User: The target is lysin, with the sequence: MIPDSQLKTPFKKRLKTNTIFIHAADTPSTMDIGWKEIHQWHVKDNGWAAIGYHVVIRRDGTIEAGRPLDAVGAHVASRNSDSVGICLIGGKGPFSAGPEAHYTKDQLVSLVAVIKELLGKYPGAEVLGHRNADPGKQCPSFDAKGWWAAISK

The starting minibinder is: MRRFRVADSEVEVVSSSDLSDVVAYQFSKRRGGRPTDADIEELARFLSEHFGFDYDAKKRELRRLLR

All structures and changes in binding here are predictions, not measurements.

In the first step, do the binder mutations F46V and F53W weaken predicted binding?

Expert: Yes, greatly. F46, in helix 3, lies against target I63, E64 and A65, whereas the smaller valine meets only target M1. Loop residue 53 trades packing against target E117 for a hydrogen bond to it. The binder also shifts, losing contacts at its K29, R30 and F51. The starting design remains the parent.

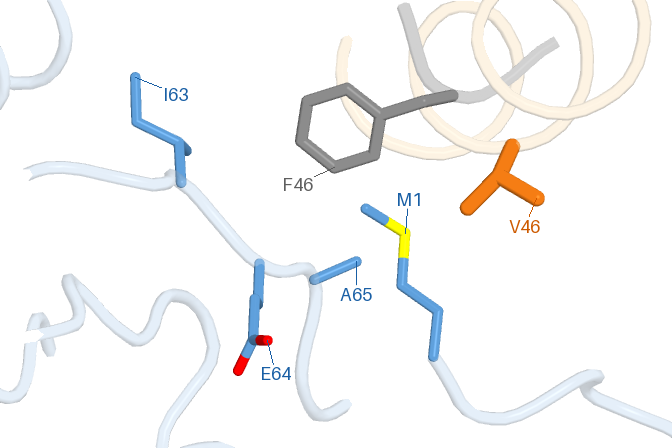
F46V near target M1, I63, E64 and A65, with the old side chain gray, the new one orange and target residues blue. Here and below, any dashes link polar atoms that lie close in one sampled model; the text follows the consensus of the predictions, so the two can differ.

User: Is the target expected to be bound less tightly after L19I, F46N and F51L?

Expert: Yes, far less tightly, and no reliable pose emerges. In the parent, L19 in helix 2 covers target A113, V114 and E117, while F51 in helix 3 meets target L69 and E117. Removing both aromatic rings and reshaping L19 may undo this hydrophobic fit.

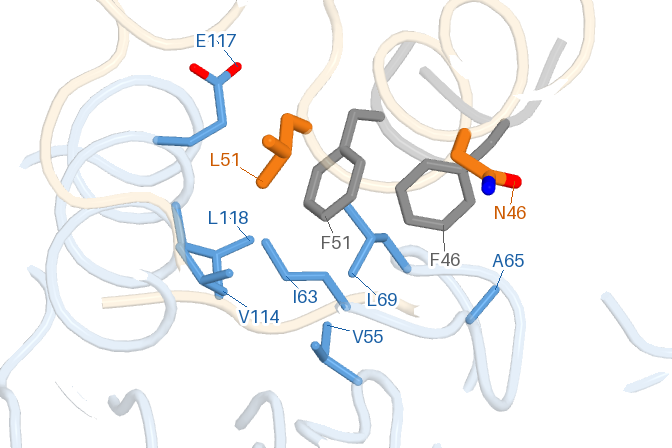
F51L and F46N overlaid on the parent's pose, near target I63, A65 and L69.

User: Which way do V22N, Q26D and E49D shift predicted affinity?

Expert: Sharply downward, with the binder's placement uncertain. In helix 2, V22 rests against target V109, S110 and A113, and Q26 hydrogen-bonds to target S110 and the D106 backbone. Asparagine is probably too polar for the first site, and aspartate may repel D106. Binder E49 only grazes target M1.

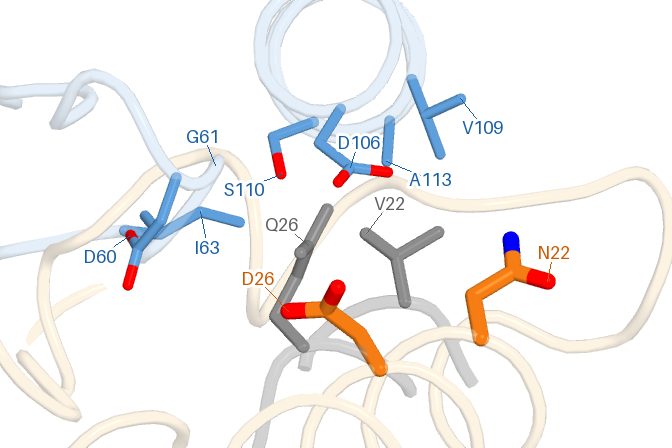
Q26D and V22N overlaid on the parent's pose, near target D106, V109, S110 and A113.

User: Do Q26K, R30E and F46W weaken binding in the prediction?

Expert: Yes, severely, leaving no dependable pose. R30, in helix 2, hydrogen-bonds to target T62, and glutamate cannot serve as a donor. Lysine may not reproduce Q26's hydrogen bonds, and tryptophan may crowd F46's site.

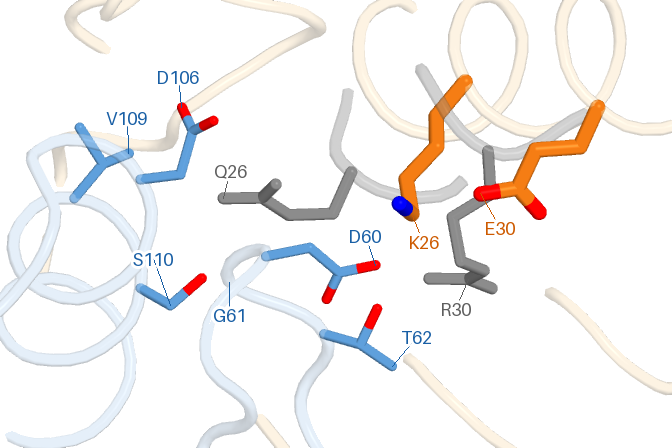
Q26K and R30E overlaid on the parent's pose, near target G61, T62, D106 and S110.

User: Will the modelled hold on the target be looser after S15M, S17F and Q26N?

Expert: No, tighter, and this design becomes the parent. S15 in helix 1 has no stable contact, but methionine reaches target K116 and W148 and bonds to K116 through the backbone. Loop residue 17 still hydrogen-bonds to K116, now through the backbone. The shorter N26 keeps the bond to target S110, swaps the target's D106 backbone for that of G61, and touches T62.

Binder E10 also gains a salt bridge with target K105, and binder V14 meets target V109 and V112. The broader interface plausibly helps, though no mutation can be credited alone.

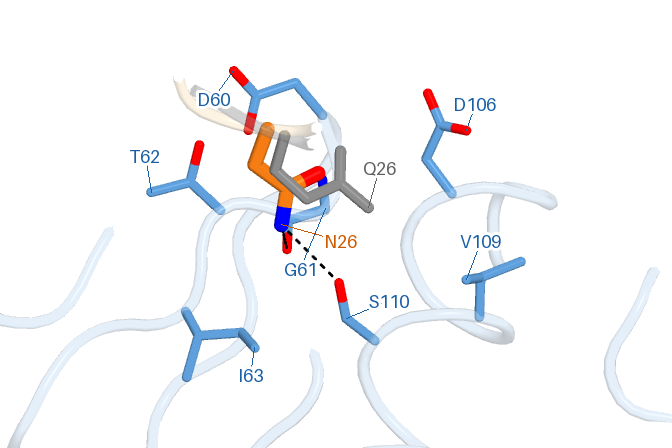
Q26N near target G61, T62, D106 and S110.

User: Predict the direction in which D18S and H50F shift affinity.

Expert: Neither direction; affinity likely stays about the same, so the parent is kept. Loop residue 18 only brushes the target either way. In helix 3, phenylalanine loses H50's hydrogen bond to the target H54 backbone, but keeps target A65, P68 and L69 and adds packing with H54 and V55. Binder F46 loses target E64, and F51 loses L69. Gains and losses may cancel.

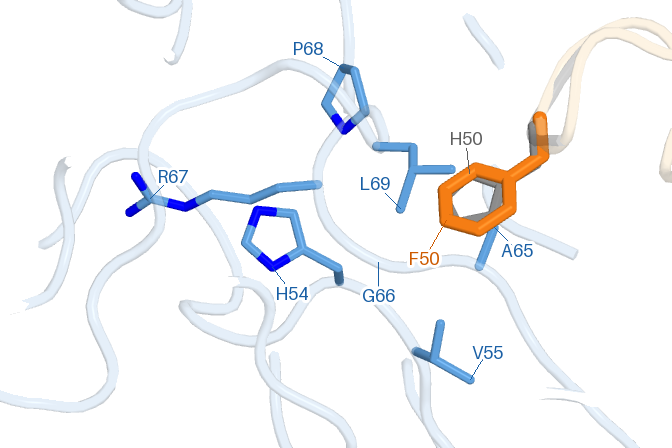
H50F near target H54, V55, A65, P68 and L69.

User: Are R3Y and F4M predicted to weaken binding?

Expert: No, binding looks essentially unaffected, and neither is carried forward. In the binder's N-terminal loop, tyrosine meets target G98, P99 and W147, where R3 has no lasting contact. Methionine exchanges F4's contact with target E100 for L108 and W147. The contacts don't explain why this brings no gain.

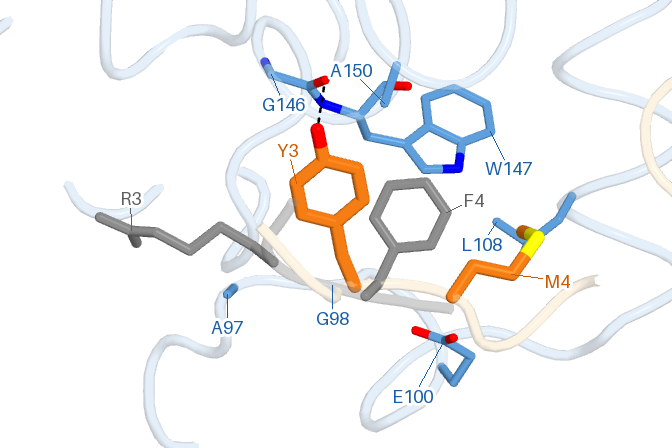
F4M and R3Y near target G98, E100, L108 and W147.

User: Should we expect the target to be held less tightly after R5Q, N26Q and K29F?

Expert: Yes, much less tightly, with no trustworthy pose. K29, in helix 2, forms a salt bridge with target D106 and a hydrogen bond to the D60 backbone, and phenylalanine can do neither. That seems the likeliest cause, since R5 hardly reaches target E100 and the starting design docks with Q26.

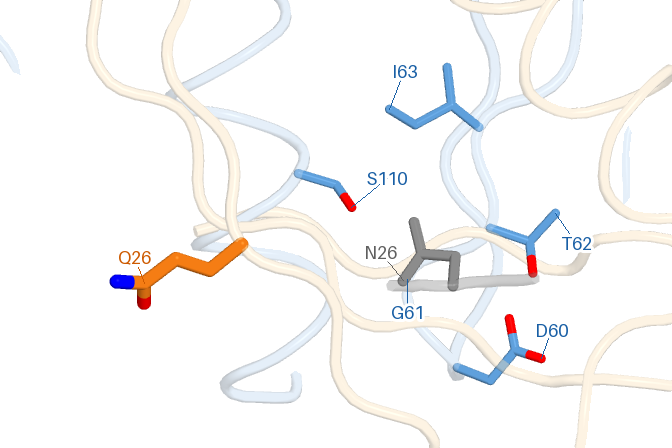
N26Q overlaid on the parent's pose, near target G61, T62 and S110.

User: Where do K29N and R30E send predicted affinity?

Expert: Steeply downward, and the pose is unresolved. Asparagine cannot keep the salt bridge with target D106, and glutamate replaces the arginine that bonds to target T62. Losing positive charge while adding negative charge probably sits badly near the target's acidic D60 and D106.

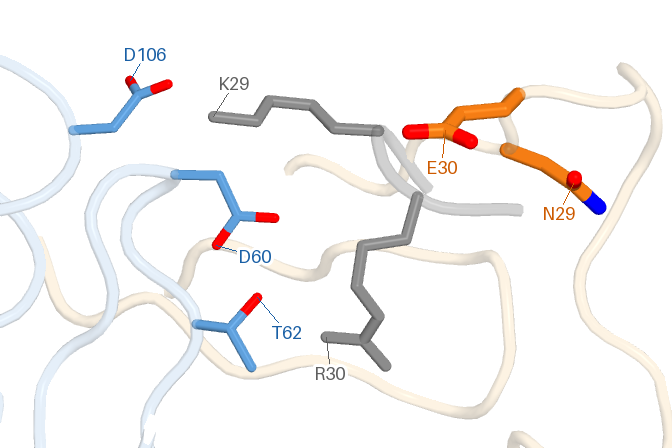
K29N and R30E overlaid on the parent's pose, near target D60, T62 and D106.

User: Do F17K and F51P weaken modelled binding?

Expert: Yes, drastically, and no convincing complex forms. Proline removes the ring that meets target L69 and E117, and may distort helix 3 where F51 makes a backbone hydrogen bond to target K121. Lysine at 17 could also repel target K116.

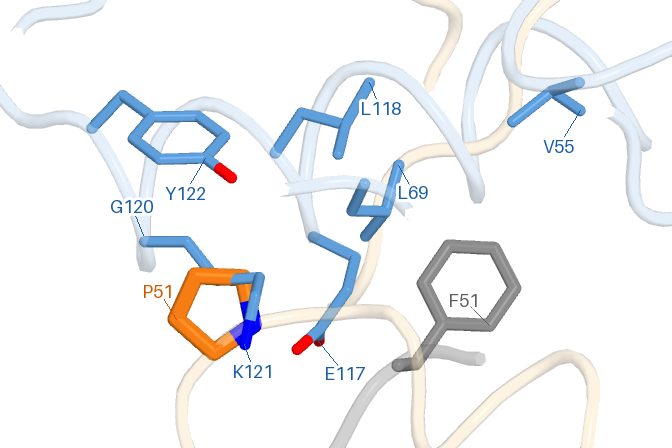
F51P overlaid on the parent's pose, near target L69, E117 and K121.

User: Is the target predicted to be bound less tightly after V6R and L19E?

Expert: Yes, far less, with no settled pose. Loop residue V6 makes no consistent target contact, so suspicion falls on L19E. It would put a negative charge against the target's nonpolar A113 and V114, next to the acidic E117.

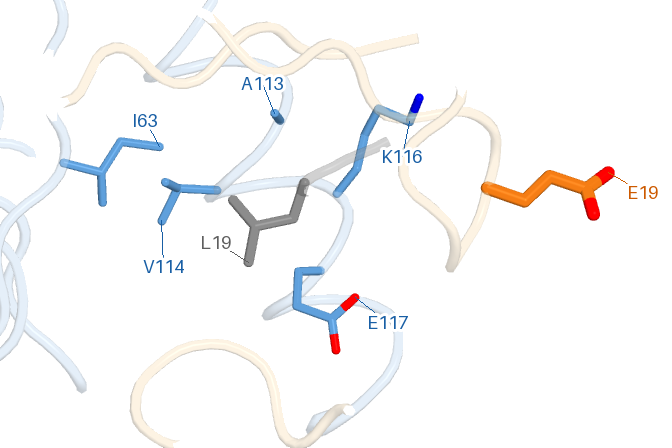
L19E overlaid on the parent's pose, near target A113, V114 and E117.

User: Predict which way V14M and F53L move affinity.

Expert: Upward; affinity likely rises, and this is the new parent. In helix 1, methionine keeps valine's contacts with target V109 and V112 and extends to L108, while L53 still lies against target E117. Binder F51 gains target V55 but loses E117, and M15 loses its packing with K116. Fuller coverage of the hydrophobic target helix may explain the gain, though F53L could contribute.

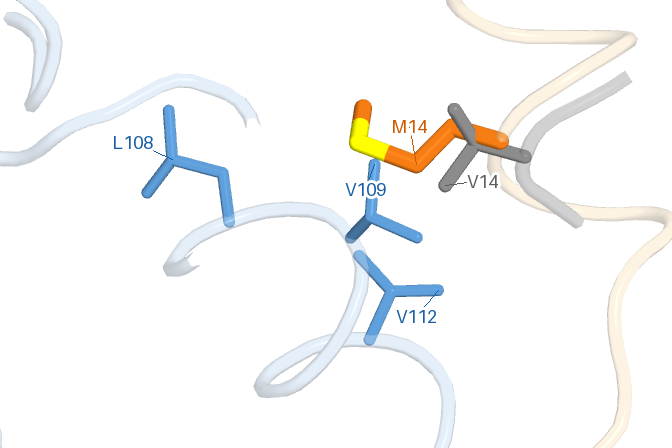
V14M near target L108, V109 and V112.

User: Are M14H, F17Y and F46Y expected to weaken binding?

Expert: Yes, greatly. The more polar histidine loses M14's hold on target L108, V109 and V112. Y17 keeps the backbone bond to target K116 but loses V109, and Y46 trades target E64 for M1. Binder F51 regains target E117, but the lost nonpolar contacts probably matter more.

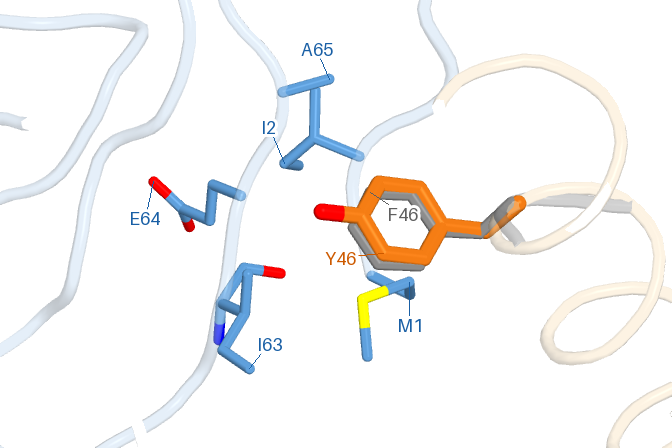
F46Y near target M1, I63, E64 and A65.

User: Will the computed grip on the target be looser after F4Y, L19F and F51V?

Expert: Yes, much looser, and the placement is unreliable. F4 has no steady contact in this parent. Phenylalanine may be too bulky for L19's site on target A113 and V114, and valine too short to replace F51 against target V55 and L69.

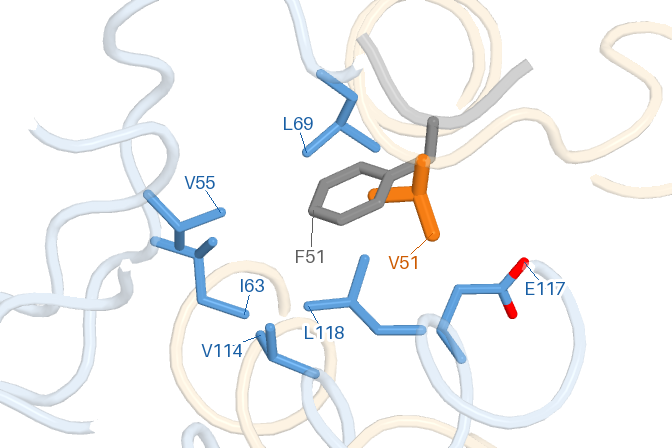
F51V overlaid on the parent's pose, near target V55 and L69.

User: In which direction do L19R and H50V push predicted affinity?

Expert: Far downward, without a credible pose. Arginine brings a long, charged side chain to L19's largely nonpolar site. Valine lacks the ring with which H50 meets target M1, A65, P68 and L69. Ring shape may count for more than H50's hydrogen bond, since the design with F50 holds level.

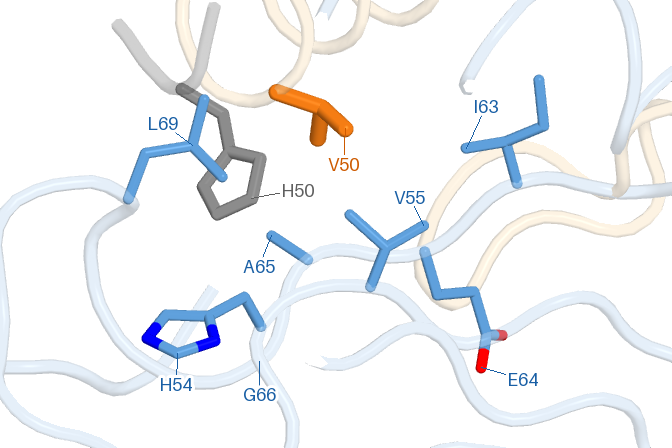
H50V overlaid on the parent's pose, near target H54, A65 and L69.

User: Do D18N and L19N weaken predicted binding?

Expert: Yes, heavily, and docking becomes uncertain. D18 only skims target A113 and K116, and serine is tolerated there earlier. L19N is the likelier cause, since asparagine is near leucine in size but offers a polar amide to target A113 and V114.

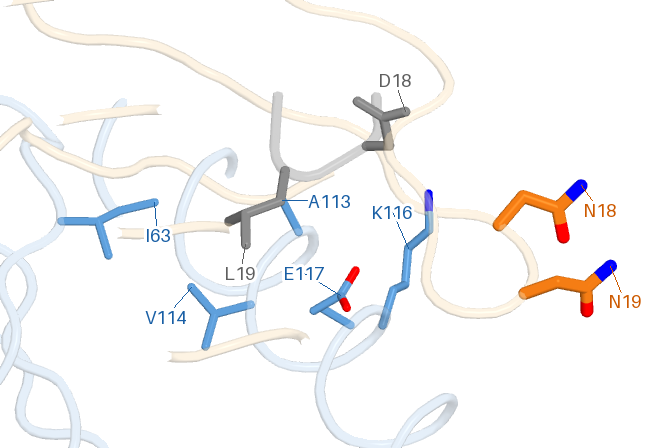
L19N and D18N overlaid on the parent's pose, near target A113, V114, K116 and E117.

User: Is the target expected to be held less tightly after V11P, Y25L and F51I?

Expert: Yes, far less tightly, with no clear pose. Proline may disrupt helix 1, where V11 touches target I151. Leucine in helix 2 cannot make Y25's hydrogen bond to target D106, and isoleucine may not fill F51's place against target V55 and L69.

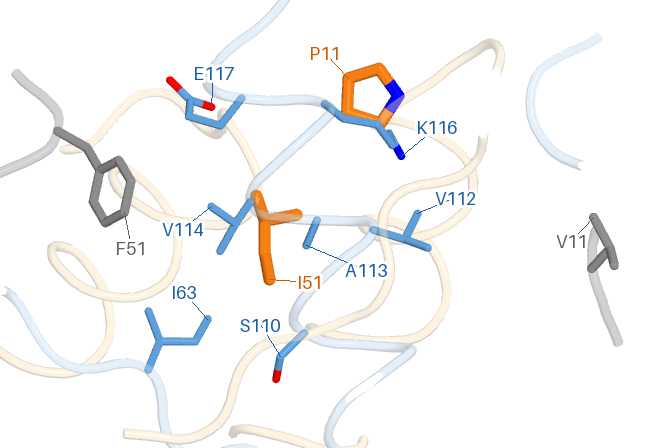
F51I and V11P overlaid on the parent's pose, near target V112, A113, V114 and E117.

User: Which design comes out best, and what does this target want?

Expert: The best carries V14M, S15M, S17F, Q26N and F53L. It has a confidently modelled interface and is predicted to bind more tightly than the start.

Its sequence is: MRRFRVADSEVEVMMSFDLSDVVAYNFSKRRGGRPTDADIEELARFLSEHFGLDYDAKKRELRRLLR

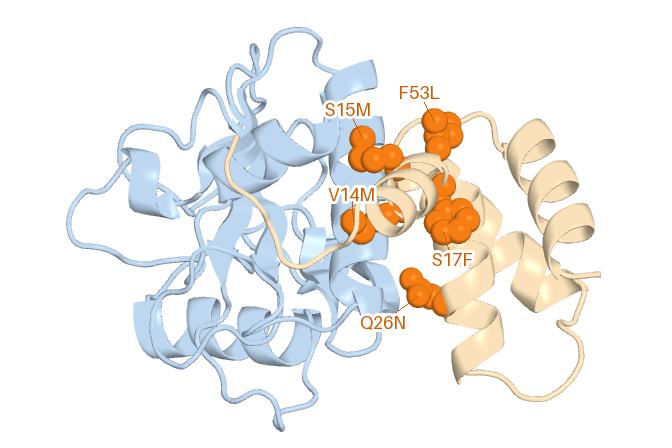
The final complex, with the target pale blue, the binder pale orange and side chains that differ from the start as orange spheres.

The predictions favor hydrophobic side chains along the target helix containing L108 to E117: methionine at binder position 14, phenylalanine at 17, leucine at 19 and valine at 22. Binder M15 and V11 extend this surface toward target W148 and I151. In helix 3, they favor phenylalanine at 46 against target I63 to A65, a ring at 50, and phenylalanine at 51 against target V55 and L69, with leucine sufficient at 53.

Around target D60, G61, T62, D106 and S110, they favor polar partners: tyrosine at binder position 25, a neutral amide at 26, and positive side chains at 29 and 30.

Mutations always come in groups, so each preference is an inference. The predictions argue against replacing binder L19, F46 or F51, even with similar residues, and against polar side chains at 14 or 22, charge at 26, lost positive charge at 29 or 30, and proline in the helices.